# Mutational analysis of a minibinder against a leucine-binding protein domain

The target is a leucine-binding protein domain-containing protein from an Acidimicrobiales bacterium.

Target sequence: MDLNAMKTMAQELSRQGMGDVVLYHPNTYNHPFVAEAGDLFDGDFVTPQFMPFEADADNAMQEAFIDTMTELGRDLSELAMIGWINADAAYTAVLSAGPVFDQKSAIDALNSRTDYDAGGLIVPIDWSRQHVPPVEGDAANDYALECFAPVRMSGGALETVADPATPWFCWDNTTLDWAEPTQTVFGG

Starting binder sequence: GISFSEGATANVTFKSEKFGITVKFTIELKPEFSDLGEEEILSEDTVLNVDAAPYPRKKNEKFLLIRARLIVKGRVETFFFVHELK

In silico complex, binder last:
């Protein structure tokens, strides 16, 4: 998604007196871009696919990411975090395969995991279900939990909608009754 | 309901009589839905389930948390939204 397209859309809405329209941004989890935009995105939301940098969950993996980016002199970014998580998954696959491994054994080891969460940076994934056909009649074919961690933009800044210590809202799909979402944190 | 606007983009309308609101969303469908035709997505067998809950609960409610589940031919895609209450 083009960040400049979101900026143009928000500017046009403001020009037309429609500044109270809320935008749900697919790709605008970009702190320098949001800061540069000032109040243009006020009241809008973005939903990163990992623990927001605005969380205050005392997460060791997030602290390691932040420390590494600081040492390298780099800004925190969505693409960098995605790369960090992908590297962790690959490293985890190799470690799980053992000291003697090949590509197949590492892939097989990763695919056997039922709770991969990148140290709590993402909602736990059951990798054992990612490469098998859907099970007929299983209402939770996708995931036992469905979660998001919305972030609100205001004044060029970003903040979690939920309590920063528990930034995720999760629906539990393992119950037959409708249930309201709960706030939670992973890895902790 | 769901209607197409262009390409793999779809519009979802959610109404809540409890909160007296109508919220409209534009979504981009996952690649596995992008090769389905409009006829398949708008078929009578397609289901859109929407759940909504206020946040914070039981005091100064500021937000309505929305989960929309689109089910097409047994494929499920879930979308999340937040609506700020006045």

All structures are predictions, and every binding outcome is inferred from them rather than measured.

## 1. D51M and V82K

The starting design serves as the first parent for the binder mutations D51M and V82K. D51 rests against target W178, while V82 lies among target F45, F148 and P150 and makes a backbone hydrogen bond to target Y24.

The mutant is predicted to bind far worse and is discarded. It has no reliable bound position. Burying a lysine charge in a nonpolar patch is a plausible cause, although the two mutations are not separated.

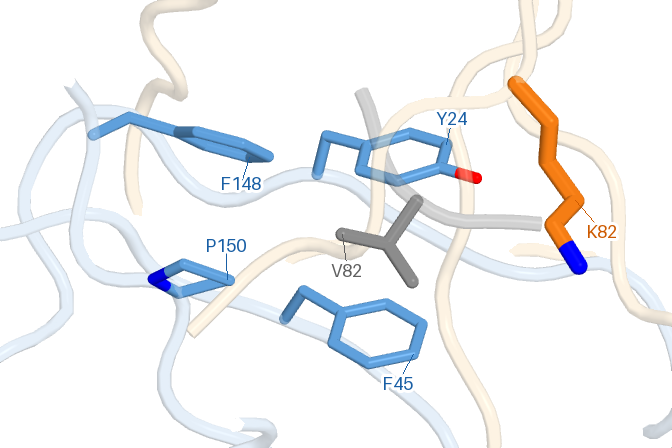
V82K near target Y24, F45, F148 and P150, with the old side chain gray, the new one orange and target residues blue. Each close-up shows one of several predicted models, with close polar atoms joined by dashes; a bond that most other predictions lack is treated as absent in the text.

## 2. Y55S and R67E

Y55S shortens a residue that touches target V161, A162 and F169 and hydrogen-bonds to Q183. R67E reverses the charge of one that forms a salt bridge with target E146, lies against W171 and hydrogen-bonds to N173.

Predicted binding is sharply reduced, and the parent is kept. The binder cannot be placed with confidence. Serine probably leaves the ring's space empty, and glutamate would be expected to repel target E146.

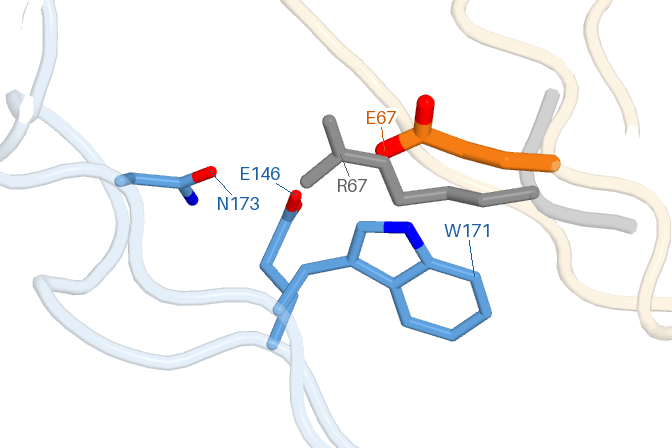
R67E beside target E146, W171 and N173.

## 3. F25Y, Y55H and R57K

This mutant combines F25Y, Y55H and R57K. In the parent, F25 grazes target Y24, Y55 occupies the patch around target F169 and Q183, and R57 pairs with target E180.

The predicted effect is negative, so none is retained. No dependable binding geometry emerges. Histidine may cover the nonpolar patch less well than tyrosine, but the other mutations could contribute.

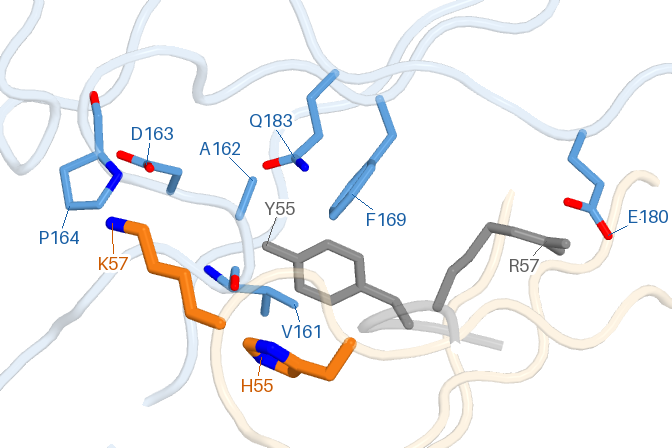
Y55H and R57K with target V161, F169, E180 and Q183.

## 4. I2P and H83K

I2P alters a loop residue with no persistent target contact. H83K replaces a residue on binder strand 6 that only brushes target Y24.

The pair is predicted to improve binding, and this mutant becomes the parent. Neither new residue contacts the target consistently, and binder V82 loses its packing against target F148 and P150. The contacts do not explain the gain.

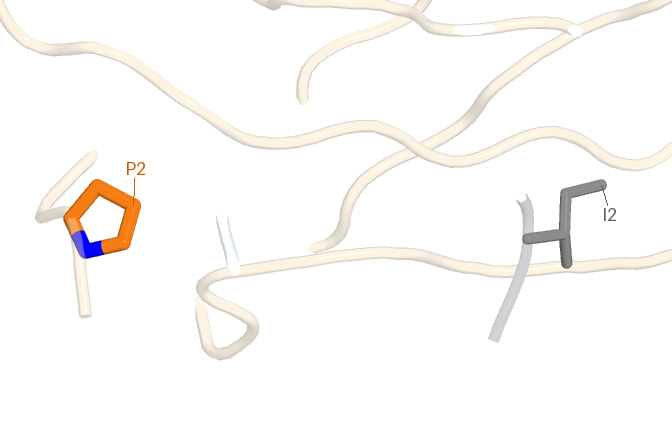
I2P, with no target residue near enough to show.

## 5. S34A, L36V and I66V

S34A removes a loop hydroxyl that hydrogen-bonds to target E180. L36V trims a residue with no regular target contact, and I66V trims one that lightly touches target W171.

These mutations are predicted to destabilize the complex and are dropped. None of the new side chains holds a target contact, although packing appears elsewhere, including binder V23 against target Y24. Loss of the serine hydrogen bond may matter, as may looser packing within the binder.

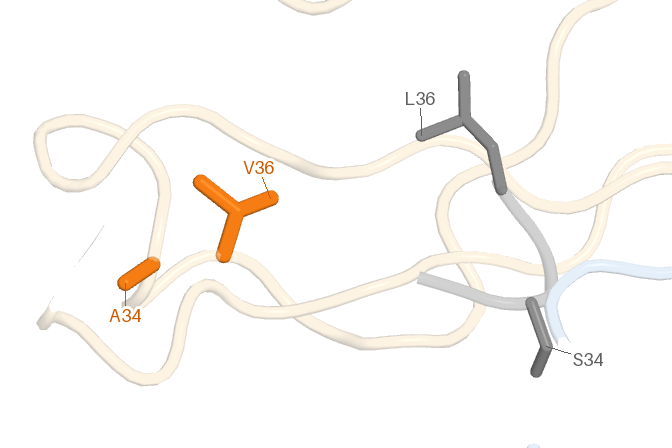
S34A and L36V, with no target residue in drawing range.

## 6. Y55Q, F63N and L65A

Y55Q, F63N and L65A replace three large side chains. Y55 covers the patch around target F169, F63 contacts target F45 and V161, and L65 contacts target F169 and W171.

The predicted effect is strongly negative, leaving the parent in place. The model finds no convincing complex. Polar amides and a small alanine probably cannot cover this largely hydrophobic surface, though the share of each is unknown.

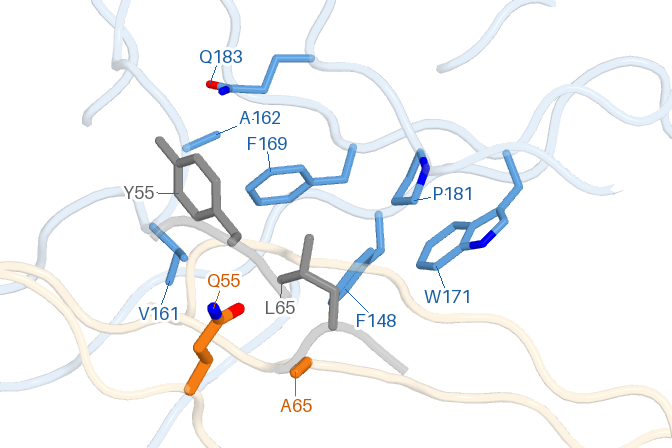
Y55Q and L65A among target V161, F169, W171 and Q183.

## 7. R57K, R69M and K83R

The mutations are R57K, R69M and K83R. In the current parent, R57 pairs with target E159 and hydrogen-bonds to the target T160 backbone, close to the like charge of target R152. R69 forms a salt bridge with target E146, and K83 has no stable partner.

Predicted binding is reduced, and the parent stands. The binder shifts, with K57 pairing with target E180, R83 touching target D20, and M69 skimming target N173 and L176. Target E146 loses its salt bridges to both binder positions 67 and 69, a likely source of the penalty.

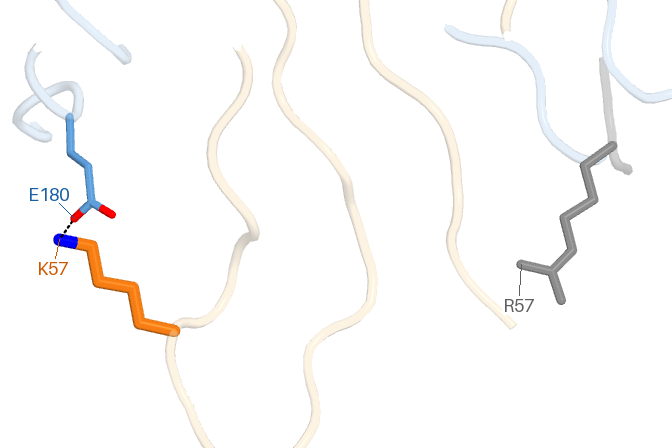
R57K next to target E180.

## 8. Y55K and F63W

Y55K puts a flexible, charged chain in place of the ring that contacts target V161, A162, F169 and Q183. F63W enlarges the ring lying against target F45 and V161.

This combination is predicted to impair binding severely and is rejected. In the shifted complex, K55 scarcely reaches target Q183, and W63 keeps target V161 but loses F45. Binder A53 also leaves target E180 and P181. The original rings appear to fit this surface more closely.

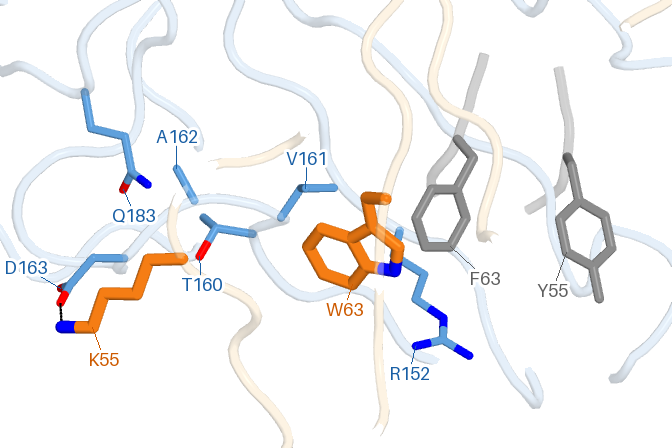
Y55K and F63W with target R152, V161, A162 and Q183.

## 9. E61D, L65M and V82E

E61D shortens the salt-bridge partner of target R152, and L65M changes a residue touching target F169 and W171. V82E adds a charge where valine contacts target F45 and its backbone bonds to target Y24.

The mutant is predicted to bind much worse than the parent, which is retained. Its placement on the target is uncertain. Together with V82K, this suggests that position 82 tolerates neither charge, although neither mutation is tested alone.

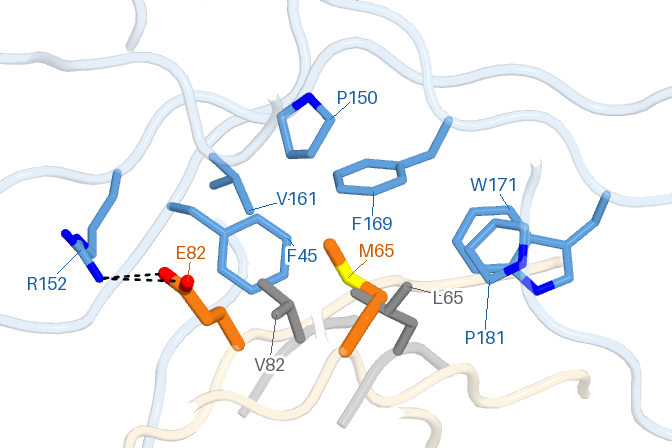
L65M and V82E near target F45, P150, F169 and W171.

## 10. F33E, D51M and R57K

F33E changes a loop residue with no lasting target contact, and D51M replaces one that touches and hydrogen-bonds to target W178. R57K alters the residue that engages target E159 and T160 near the positive R152.

Predicted binding is improved, and all three mutations enter the parent. M51 lies against target W178, and K57 forms a salt bridge with target E180. Binder strand 1 also engages: N11 makes backbone hydrogen bonds with target D20 and V22, and binder V12 contacts target V22.

This backbone pairing may outweigh the lost salt bridge between binder E61 and target R152, but no single mutation can be credited. The tolerance of D51M here points to V82K as the likelier problem in mutant 1.

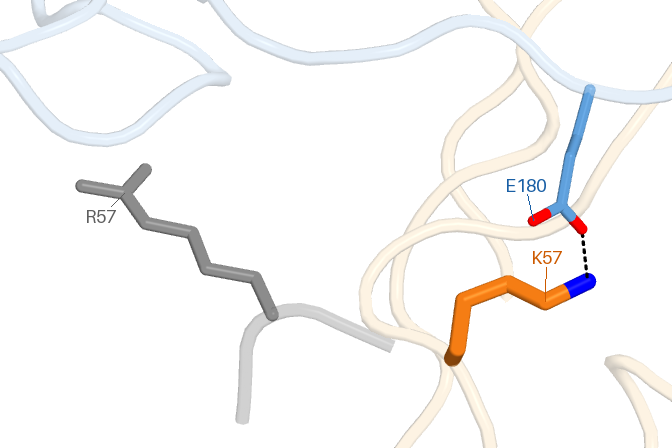
R57K alongside target E180.

## 11. N49Q, F80W and V82M

N49Q, F80W and V82M each enlarge a side chain. N49 has no consistent partner, F80 sits against target E146, C147, F148 and W171, and V82 contacts target F45, F148 and P150.

The set is predicted to impair binding and is not carried forward. Q49 reaches target L176 and M82 adds target V161, but W80 loses target E146 and C147, and binder Y55 loses target V161 and A162. The extra bulk may disturb an already close fit.

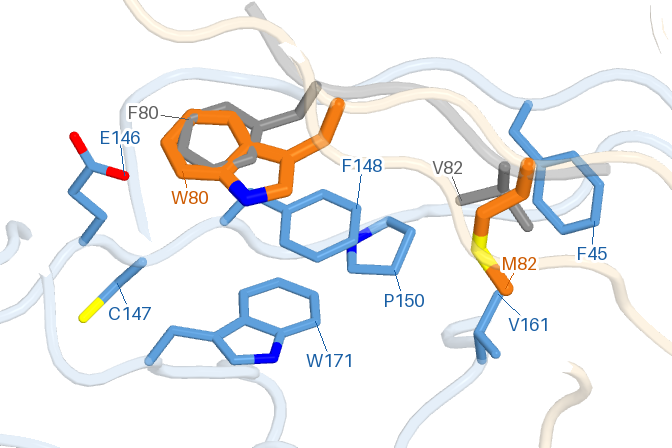
V82M and F80W with target F45, E146, F148, V161 and W171.

## 12. N11R, Y55S and F81L

N11R changes the residue whose backbone pairs with target D20 and V22. Y55S removes the ring beside target F169 and Q183, and F81L removes a ring resting on target V22.

These mutations are predicted to destabilize the complex greatly, so the parent remains. No trustworthy arrangement of the two chains is found. Both mutants containing Y55S fare very poorly, consistent with a need for tyrosine, though each carries other mutations.

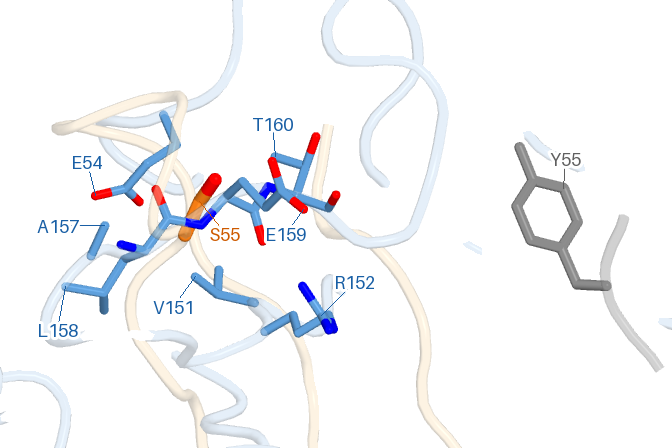
Y55S shown with target V151, R152, E159 and T160.

## 13. T13I, M51D and R67K

T13I makes a strand 1 residue with no steady partner more hydrophobic, and M51D restores aspartate where methionine touches target W178. R67K keeps the charge of a residue that pairs with target E146, lies on W171 and hydrogen-bonds to N173.

The mutant is predicted to bind better and becomes the parent. I13 packs against target V21 and forms a backbone hydrogen bond with target V22. K67 keeps its contacts with target E146 and W171 but not N173, while D51 only grazes target W171. Binder F79 gains target Y24, and binder N11 loses its bond to target D20. Nonpolar packing beside the paired backbones plausibly helps, although T13I is not isolated.

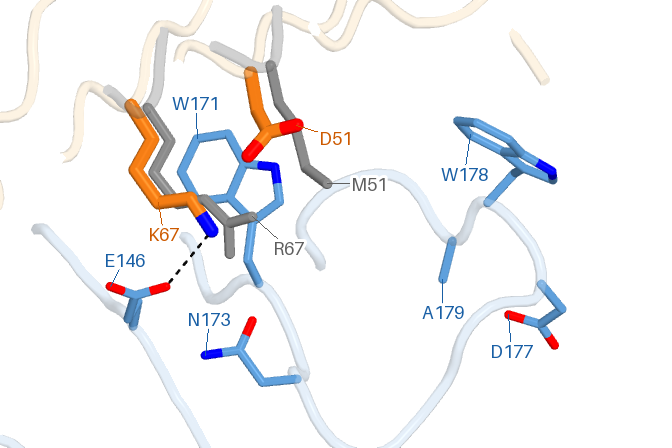
R67K and M51D near target E146, W171, N173 and W178.

## 14. I13P and F80W

I13P replaces the residue that touches target V21 and bonds to the target V22 backbone. F80W enlarges the ring seated against target E146, C147, F148 and W171.

Predicted binding is greatly reduced, and both mutations are discarded. The bound position is poorly defined. Proline lacks an amide hydrogen and distorts strands, so it probably disrupts the backbone pairing. Tryptophan may add a poor fit, as suspected in mutant 11.

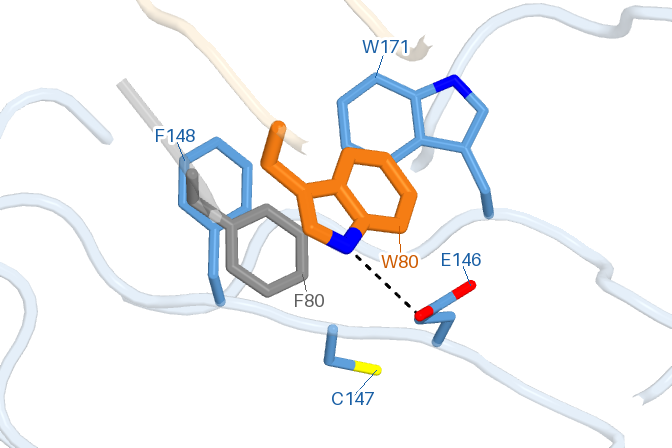
F80W with target E146, C147, F148 and W171.

## 15. F63A and K83R

F63A removes a ring that contacts target F45, R152 and V161. K83R exchanges one basic residue for another at a position that now touches target V22.

The predicted effect is negative, and the parent is unchanged. R83 still touches target V22, whereas A63 makes no sustained contact. Lost aromatic packing is the simpler explanation, though a cost from arginine cannot be excluded.

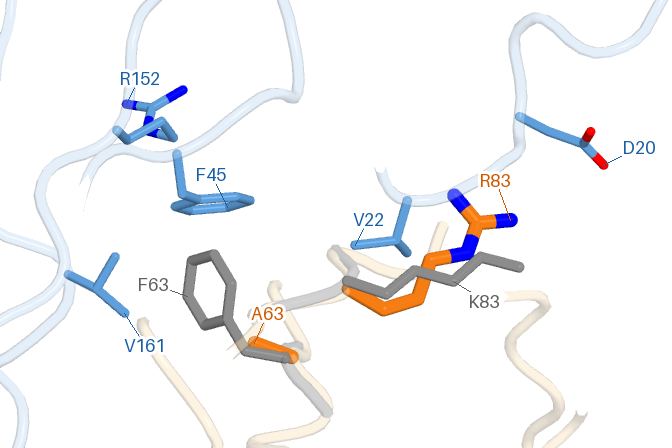
K83R and F63A with target V22, F45, R152 and V161.

## 16. A53K and F80L

A53K places a long, charged side chain where alanine meets target P181. F80L substitutes an aliphatic group for the ring against target E146, C147, F148 and W171.

This mutant is predicted to bind far worse and is set aside. K53 barely reaches target W178 and E180, and L80 retains only target F148 and W171. The binder moves, so that its residues 11 to 13 lose contacts with target V21 and V22 and its T22 takes their place. A small residue at 53, phenylalanine at 80, or both may help keep the binder aligned.

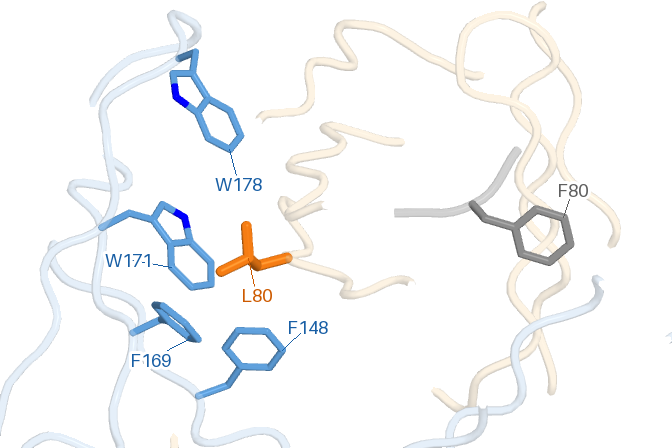
F80L among target F148, F169, W171 and W178.

## 17. V12T, E17R and K83L

V12T and K83L alter two residues that lie against target V22. E17R reverses the charge of a loop residue in marginal contact with target M1.

The three are predicted to impair binding heavily, and none is adopted. The complex is too uncertain to assign new contacts. A threonine hydroxyl may suit target V22 poorly, but the cause is unresolved.

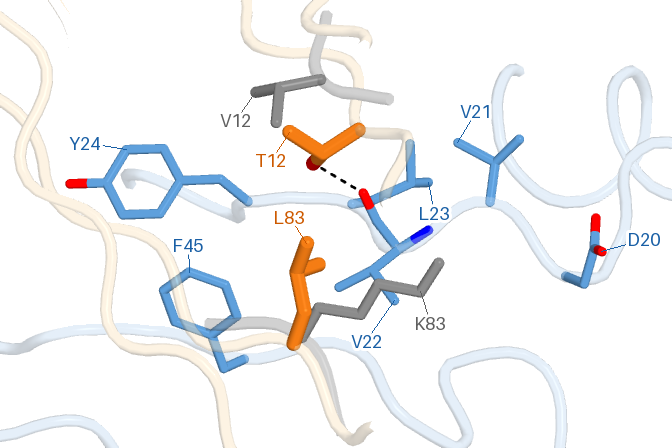
K83L and V12T near target V21, V22, L23 and Y24.

## 18. N11H and R69Q

N11H changes a residue that shares a backbone hydrogen bond with target V22. R69Q neutralizes a salt-bridge partner of target E146.

The predicted effect is large and negative, so the parent is kept. The binder shifts, H11 has no stable contact, and Q69 merely brushes target N173. Binder V12 and I13 also disengage from target V21 and V22. Loss of both the strand pairing and a salt bridge probably accounts for the decline.

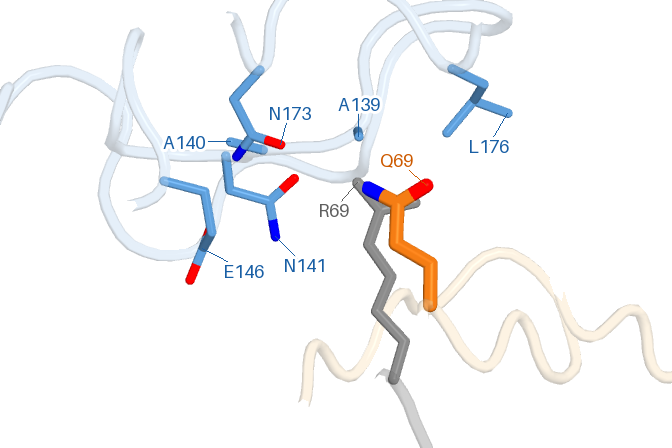
R69Q with target E146, N173 and L176.

## The best design and what the predictions favor

Mutant 13 is the best design and is predicted to bind far better than the start. It carries I2P, T13I, F33E, R57K, R67K and H83K, with position 51 returned to aspartate.

Final binder sequence: GPSFSEGATANVIFKSEKFGITVKFTIELKPEESDLGEEEILSEDTVLNVDAAPYPKKKNEKFLLIKARLIVKGRVETFFFVKELK

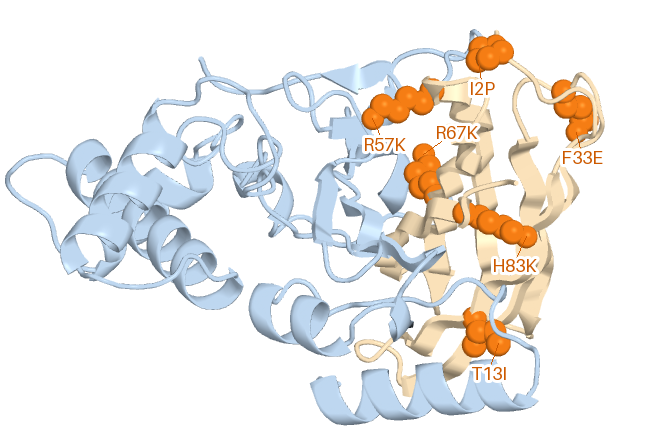
The whole final complex, with the target pale blue, the binder pale orange and side chains that differ from the start as orange spheres.

Because mutations are made in groups, preferences at individual positions are inferences. The predictions favor a closely fitted hydrophobic face on the binder. This places Y55 against target V161, F169 and Q183, F63 against target F45 and V161, and L65 against target F169 and W171. F80 covers target E146 to F148 and W171, V82 meets target F45, F148 and P150, and a small A53 sits beside target P181.

Around this face, the predictions favor positive residues at binder positions 67 and 69 to pair with target E146, with lysine sufficient at 67. Binder E84 pairs with target R152 but is untested. They also favor backbone pairing of binder N11 and I13 with target V22, supported by nonpolar side chains at 12 and 13.

The changes to avoid, by these predictions, are charge at binder position 82, replacement of Y55, smaller or bulkier side chains at 63 and 80, loss of positive charge near target E146, and proline in the pairing strand.